Side-chain preferences at the interface of a minibinder and a blue copper protein

The target was a blue (type 1) copper domain-containing protein from Chloroflexota, and the sequence used may represent only one domain of it.

Target sequence: MNTHKFFGGIALAAALALSACGGGGGNEGGTTGGTTGGTTGGAASGAAAGGAAITVNADPTGQLKFAETTLTGAANQALSVTFNNPAALAHNWVLVQPGQDQAVAEAAMAKGGDPTGISGVIAGGKPITSSNETVQVPATPAGTYPYICTVPGHYQAGMKGTMTIQ

The site combined helical residues, including Glu106, Met109, Ala110, Lys111, His154, Gln156 and Ala157, with loop residues such as Leu64, Leu89, Ala90, Gly112, Pro127, Val151, Pro152 and Gly153. A 72-residue minibinder met this surface with three helices.

Starting binder sequence: DSSSDDEYEKEFKELAEAFEIYIDNFKNGGDAKKMEKAAKKFSKLLKKLVKNEKWKKKFIAFSKKNDAKLFS

Predicted complex (target, then binder):
Amino acid sequence: MNTHKFFGGIALAAALALSACGGGGGNEGGTTGGTTGGTTGGAASGAAAGGAAITVNADPTGQLKFAETTLTGAANQALSVTFNNPAALAHNWVLVQPGQDQAVAEAAMAKGGDPTGISGVIAGGKPITSSNETVQVPATPAGTYPYICTVPGHYQAGMKGTMTIQ
Amino acid sequence: DSSSDDEYEKEFKELAEAFEIYIDNFKNGGDAKKMEKAAKKFSKLLKKLVKNEKWKKKFIAFSKKNDAKLFS
Repeated sequence: MNTHKFFGGIALAAALALSACGGGGGNEGGTTGGTTGGTTGGAASGAAAGGAAITVNADPTGQLKFAETTLTGAANQALSVTFNNPAALAHNWVLVQPGQDQAVAEAAMAKGGDPTGISGVIAGGKPITSSNETVQVPATPAGTYPYICTVPGHYQAGMKGTMTIQ
Repeated sequence: DSSSDDEYEKEFKELAEAFEIYIDNFKNGGDAKKMEKAAKKFSKLLKKLVKNEKWKKKFIAFSKKNDAKLFS
């Protein structure tokens, strides 16, 4: 884990909320309850407390697409997105900064479709088959954000959608 | 179909070849520059191919058979 604490504790959130202690390689002092200091930026503090459960599905008929073309999530709070992939084809769900979908898809190809660590990725996991994964989306400002599959070729084939955060 | 269909068929064969080079260098610890060059060629050809519905469907069939090579 990178000990280089991301500014991602969000300057606006004042990094640490109420009185719960941040921990681990990111925020030290393990988080139980995740609400210390109210606005404390513990890794999971916003996600567990404020996130609506959101579901997104890969196409169940084996097309290279998401079943949903649009999603909605609440602004400035962490979200929990469960991506379901019933198919044997590998897929993932990767939320990216506006205008970065093509660049992220291309950069991920050099990593076999793994989106982790790529500039422009807000959240997303490695590709999965016949399974599901839950993606923790950090508190994100209101806006319209692309989401894509980063398995090589799937984005180019049209596997993308739009998340409205508002 | 048309003479553009013959071009698409040629490019699809090039796409499949580029994918095999990409996979070989990614999975088997090959040359990173060869892998990246093949990935770029694959992406470029695919962007053109998916503008045609017939060839997009052929790519979907290709993907169903070949993506497992990345993740198996």

Each mutation was made in the best design so far, termed the template, and judged against it. Nothing was tested at the bench: all structures and effects on binding were computed.

Next to the starting template, the Lys56→Leu mutant was predicted to bind about equally well. In the binder's third helix, lysine had hydrogen-bonded to the backbone of target Ala157, whereas leucine simply rested against that residue. A nonpolar contact could apparently stand in for the bond, but without advantage, and lysine stayed.

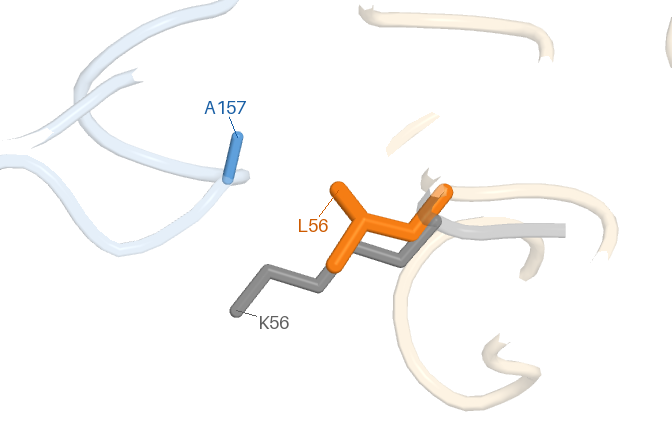
Lys56→Leu beside target Ala157, with the old side chain in gray, the new one in orange and the target in blue. Here and below, any dashes link polar atoms that lie close in one sampled model; the text follows the consensus of the predictions, so the two can differ.

For the Ser63→Asp mutant, the predicted strength of binding grew. Serine, in the third helix, had formed a hydrogen bond with target His154. Aspartate retained it and also lay against His154 and target Leu64. Its greater reach, and a carboxylate well suited to accepting a bond from histidine, may explain the gain. This mutant became the template.

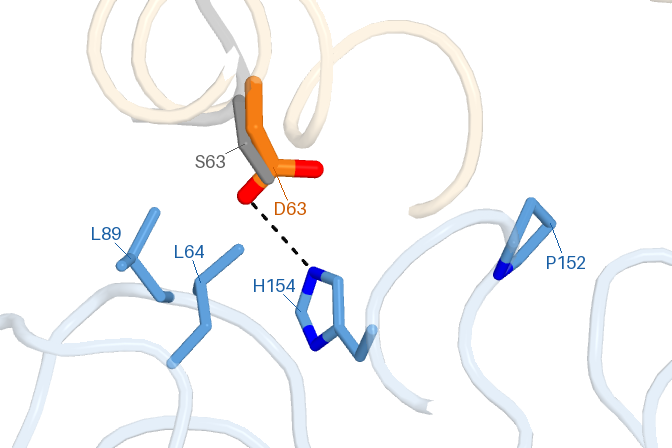
Ser63→Asp with target Leu64, Leu89, Pro152 and His154.

The Asp67→Gln mutant was assessed next, and its modelled binding was stronger than the template's. One turn along from Asp63, aspartate had touched target Leu89 and hydrogen-bonded to the backbone of target Ala90. Glutamine did both and added packing against Ala90. The longer, neutral side chain plausibly fitted this loop more closely, and may have relieved repulsion from the binder's own Asp63. The mutation was carried forward.

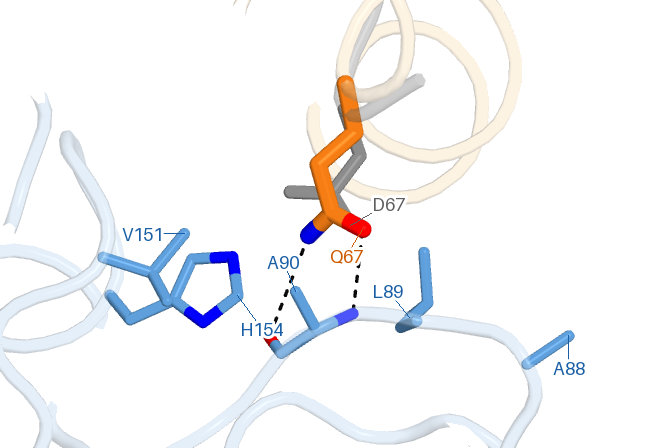
Asp67→Gln with target Leu89, Ala90, Val151 and His154.

With Phe26→Tyr, the model suggested, binding would be essentially untouched. Either ring, projecting from the first helix, lay against target Lys111 and Gly112. The added hydroxyl found no partner in this structure, and the template kept phenylalanine.

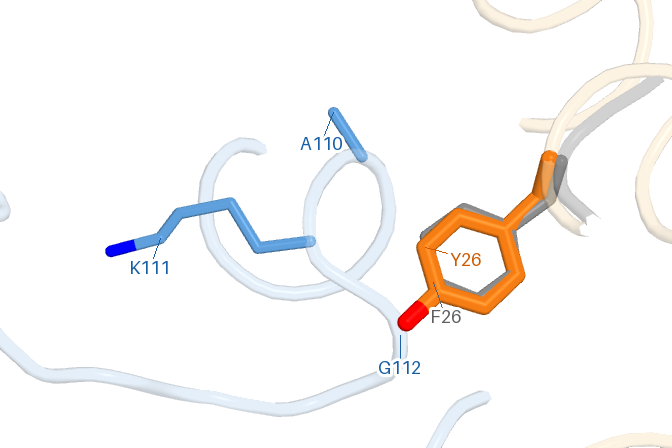
Phe26→Tyr with target Ala110, Lys111 and Gly112.

On introducing Met35→Glu, predicted binding deteriorated sharply. Both side chains reached from the second helix to target Ala110, but an alanine methyl group offers nothing to compensate a charge, which probably made glutamate costly. Elsewhere, binder Ser43 gained a hydrogen bond and packing with target Glu106, while binder Lys56 lost its bond to target Ala157. Methionine was retained.

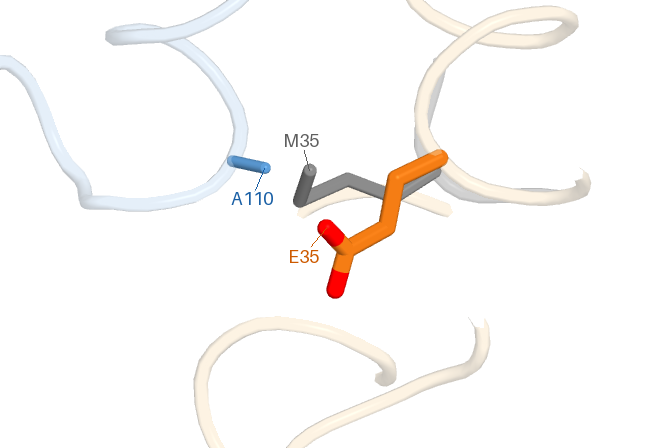
Met35→Glu near target Ala110, with the old binder laid onto the new pose.

Compared with the template, the Ser43→Leu mutant was predicted to bind better. Serine, in the second helix, had touched and hydrogen-bonded to target Gln156. Leucine gave up the bond but spanned target Glu106, Met109 and Gln156. Covering the methionine and the aliphatic stems of its polar neighbours was presumably worth more than the bond. Leu43 entered the template.

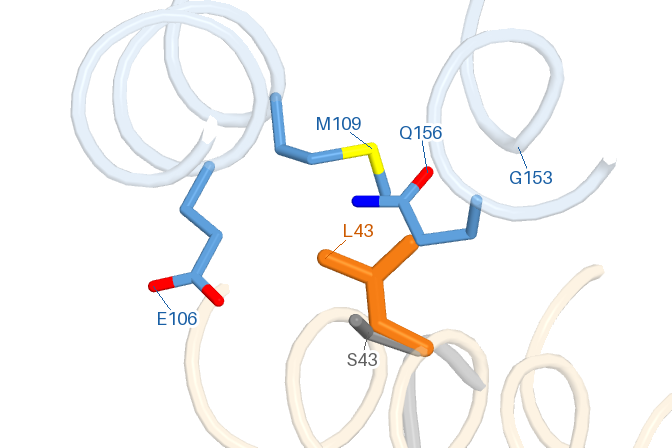
Ser43→Leu with target Glu106, Met109, Gly153 and Gln156, the old binder laid onto the new pose.

When Phe26→Tyr was tried in this new template, the computed strength of binding held steady. The ring still lay against target Lys111 and Gly112, now with a hydrogen bond to the Lys111 backbone, and binder Gln67 gained contact with target Val151. These additions brought no clear benefit, perhaps because water can satisfy an exposed backbone group just as well. Phenylalanine remained.

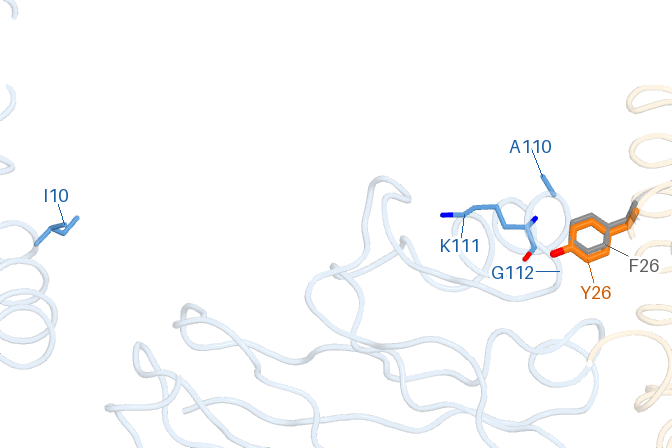
Phe26→Tyr with target Ala110, Lys111 and Gly112.

For Tyr22→Ile, modelled binding proved far weaker than that of the template. From the first helix, tyrosine had lain against target Met109 and Pro152 and hydrogen-bonded to the Met109 backbone. Isoleucine preserved only the packing with Met109, and binder Lys47 lost contact with target Gln156. A short aliphatic group seemed unable to replace a ring that both covered the proline and delivered a hydroxyl to the backbone. The mutation was discarded.

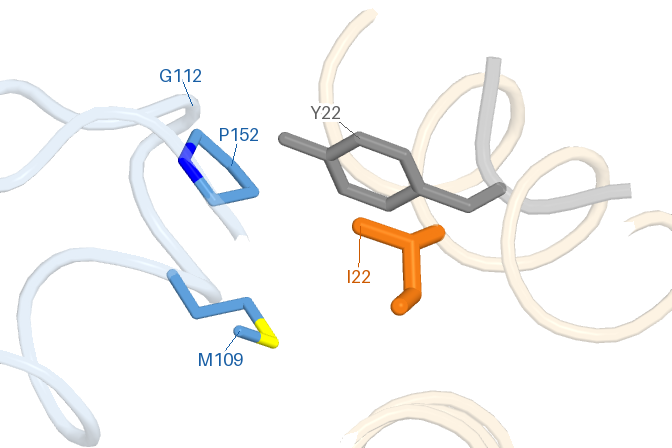
Tyr22→Ile with target Met109, Gly112 and Pro152.

Making the Phe71→Ile mutation was expected to compromise binding. At the end of the third helix, phenylalanine had bridged target Ala90, Pro127 and Val151, whereas isoleucine reached only Ala90. Hydrophobicity alone was apparently insufficient without the breadth of the ring, and Phe71 was kept.

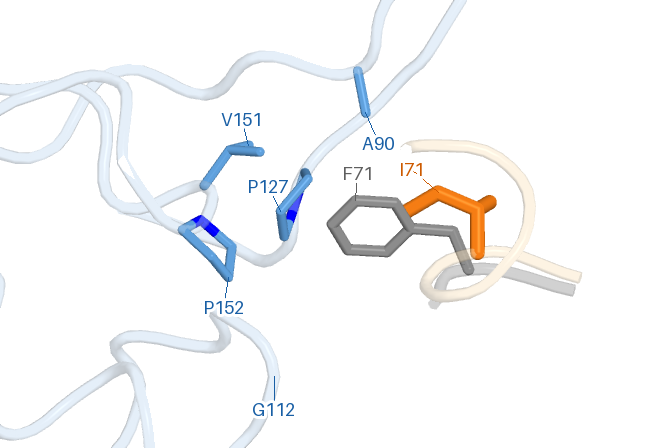
Phe71→Ile with target Ala90, Pro127, Val151 and Pro152.

With Leu43→Tyr, predicted binding declined relative to the template. Tyrosine still touched target Glu106 and Gln156 and added a hydrogen bond to Glu106, while binder Val50 gained contact with Gln156. However, leucine's contact with target Met109 was lost. As with serine here, a hydrogen bond appeared to be a poor exchange for covering the methionine, and leucine stayed.

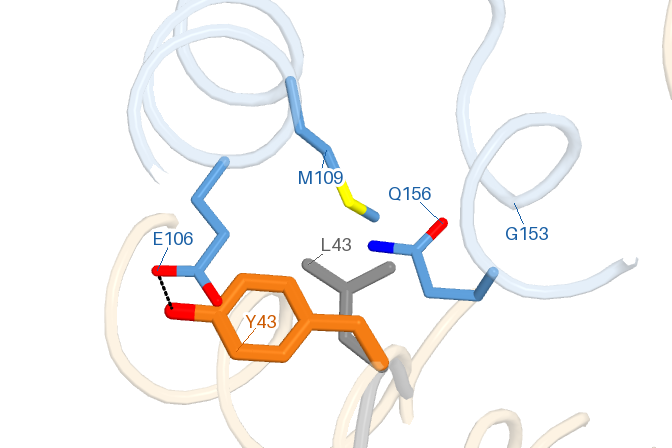
Leu43→Tyr with target Glu106, Met109, Gly153 and Gln156.

Set beside the template, the Glu36→Ala mutant was predicted to bind about as well. Neither residue at this second-helix position touched the target consistently, so removing the charge probably altered little at the interface. The mutation was not adopted.

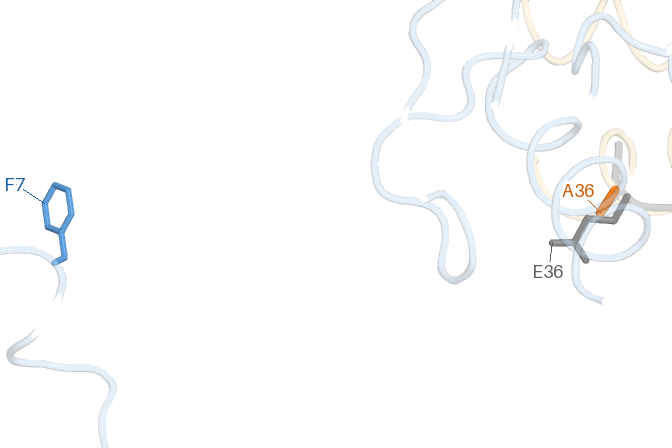
Glu36→Ala with target Phe7.

For the Tyr22→Arg mutant, the expected strength of binding shrank greatly. The model could not place this binder on the target with confidence, so no contacts could be assigned to arginine. Although long and able to donate hydrogen bonds, a flexible, charged side chain was presumably a poor substitute for the ring against target Met109 and Pro152. Tyrosine was retained.

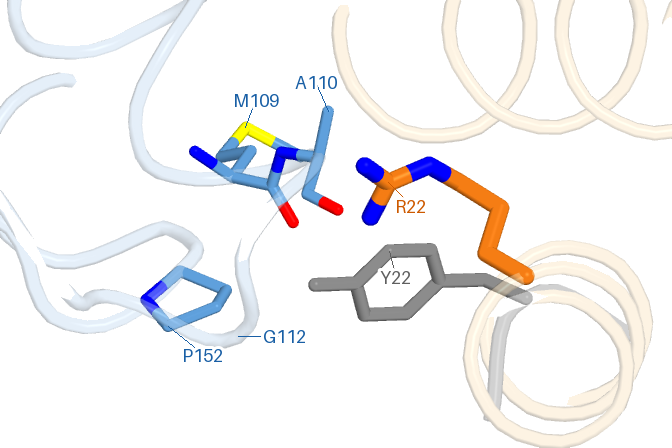
Tyr22→Arg with target Met109, Ala110, Gly112 and Pro152.

Tyr22→Leu was then assessed, and its computed binding was far weaker than the template's. Again no reliable bound arrangement emerged, and the mutation was dropped. Together with isoleucine and arginine, this suggested that neither nonpolar bulk nor hydrogen-bonding capacity sufficed alone at this position. None of these mutants, however, separated the value of tyrosine's ring from that of its hydroxyl.

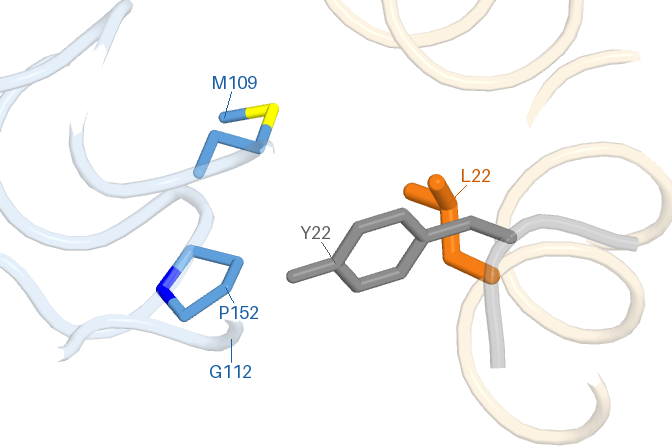
Tyr22→Leu with target Met109, Gly112 and Pro152.

Had Leu43→Ile been adopted, binding would, by prediction, have suffered. Isoleucine maintained contact with target Met109 and Gln156 but not Glu106. In addition, binder Leu46 parted from target Gln156, and binder Lys56 lost its bond to target Ala157. Since the two side chains are isomers, shape was the likely cause: branching next to the backbone shortens the reach and suits a helix less well. Leucine was kept.

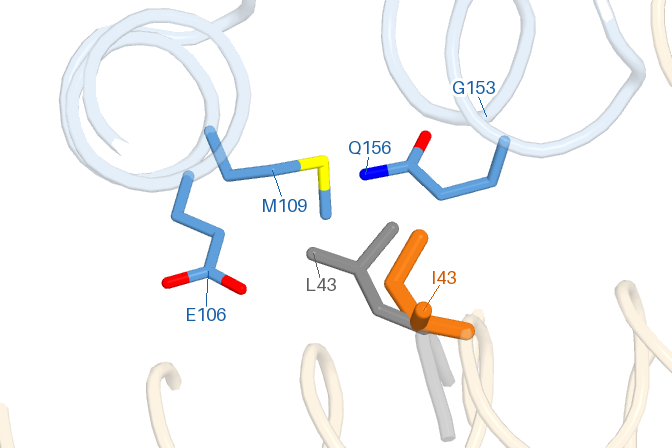
Leu43→Ile with target Glu106, Met109, Gly153 and Gln156.

Following Phe71→Pro, modelled binding deteriorated. Proline touched target Gly112 in place of the Ala90, Pro127 and Val151 patch that phenylalanine had covered. Like isoleucine, it was probably too small to span that patch, and it may also have disturbed the end of the helix. The template was unchanged.

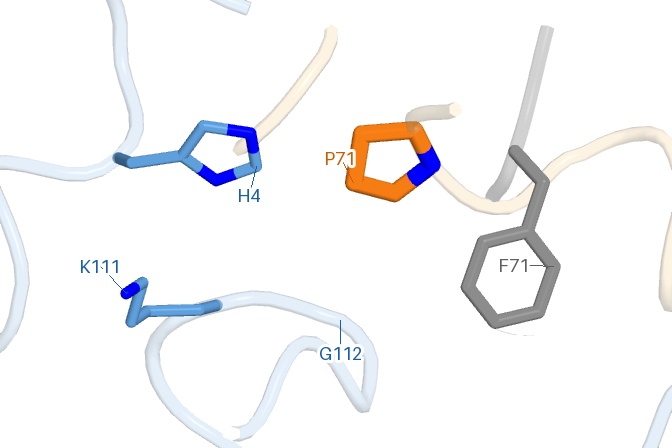
Phe71→Pro with target His4, Lys111 and Gly112, the old binder laid onto the new pose.

Against the template, the Ala32→Lys mutant was predicted to bind about equally well. This second-helix position made no lasting contact with the target as either alanine or lysine. The added charge seemingly had nothing to engage, and alanine remained.

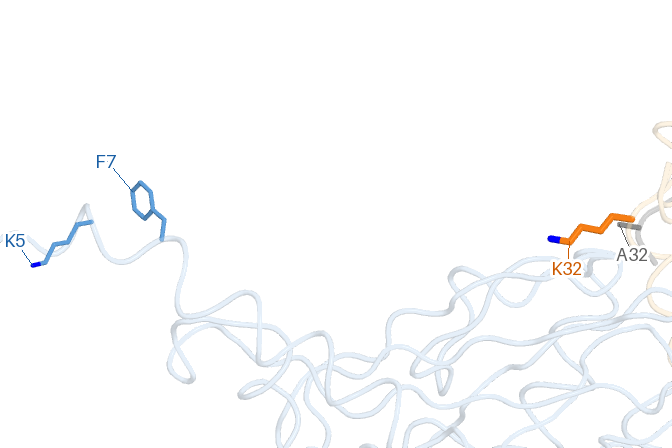
Ala32→Lys with target Lys5 and Phe7.

For the Gln67→Trp mutant, the predicted strength of binding fell steeply. Glutamine had fitted against target Leu89 and Ala90 and bonded to the Ala90 backbone, whereas tryptophan kept no stable contact at all. The rigid indole was probably too bulky for a spot that had accommodated the smaller polar groups of aspartate and glutamine. Gln67 was retained.

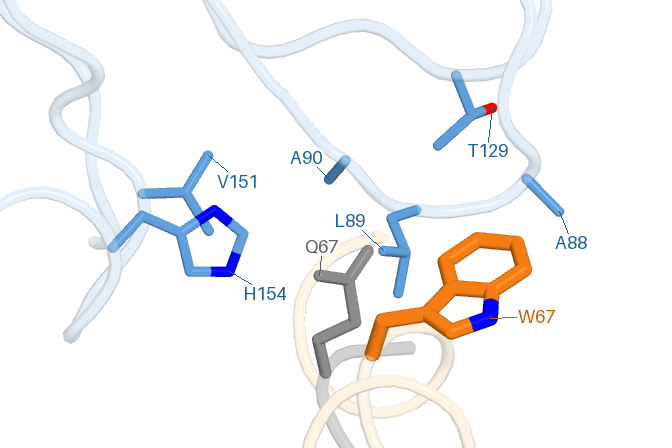
Gln67→Trp with target Ala88, Leu89, Ala90, Val151 and His154.

In the case of Val50→Gln, computed binding was far weaker than that of the template. Both residues touched target Ala157 from the second helix, but in the mutant, binder Phe42 lost target Pro152 and binder Lys47 lost target Gln156. A longer, polar side chain against a methyl group may have unsettled the helix's seating, although the contacts did not fully account for so large an effect. Valine stayed.

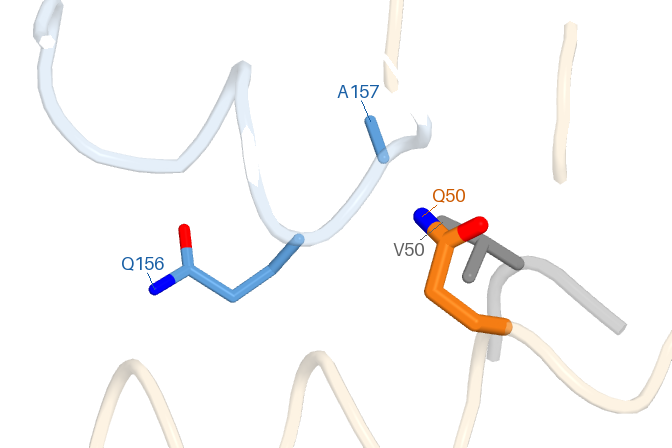
Val50→Gln with target Gln156 and Ala157.

With Leu46→Thr in place, the model left binding much as it was. Threonine preserved leucine's contacts from the second helix to target Gly153 and Gln156, although binder Phe42 no longer touched Gly153. The position apparently tolerated a smaller, partly polar residue, but gained nothing from it, and leucine was kept.

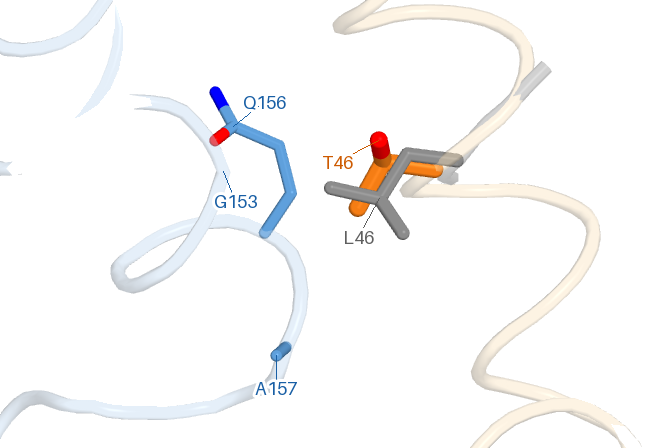
Leu46→Thr with target Gly153, Gln156 and Ala157.

The best design overall therefore carried Ser63→Asp, Asp67→Gln and Ser43→Leu. It was predicted to bind far better than the starting design, and its interface was modelled with confidence.

Final binder sequence: DSSSDDEYEKEFKELAEAFEIYIDNFKNGGDAKKMEKAAKKFLKLLKKLVKNEKWKKKFIAFDKKNQAKLFS

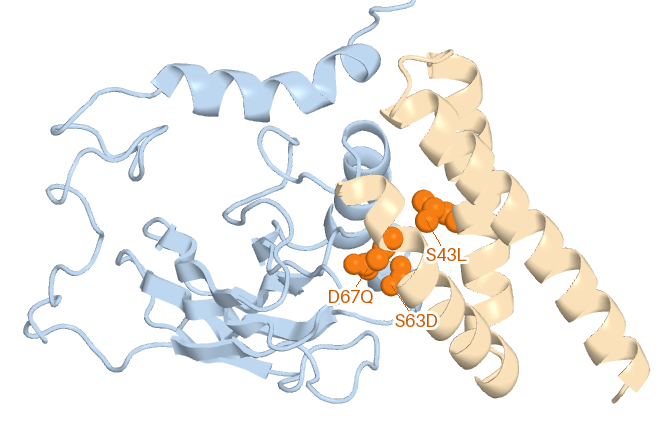
The whole final complex, with the target in pale blue, the binder in pale orange and the side chains that differ from the start as orange spheres.

Taken together, the predictions favored a binder that covered the target's nonpolar patches with closely matched shapes. Binder position 22 called for tyrosine, lying against target Met109 and Pro152 and bonding to the Met109 backbone, and position 71 for a broad ring across target Ala90, Pro127 and Val151. Leucine suited position 43, spanning target Glu106, Met109 and Gln156, while the nonpolar Met35 and Val50 suited target Ala110 and Ala157. The favored polar residues were modest in size: binder Asp63 for target His154, and binder Gln67 for the backbone of target Ala90. Binder positions 26, 32, 36, 46 and 56 tolerated the substitutions tried, whereas other contacts, such as Phe42, Phe59 and the salt bridge from Lys47 to target Glu106, were not probed directly. The predictions argued against replacing the rings at 22 and 71 with non-aromatic residues, putting glutamate at 35 or glutamine at 50, crowding position 67, and trading leucine's fit at 43 for a hydrogen bond or a differently branched side chain.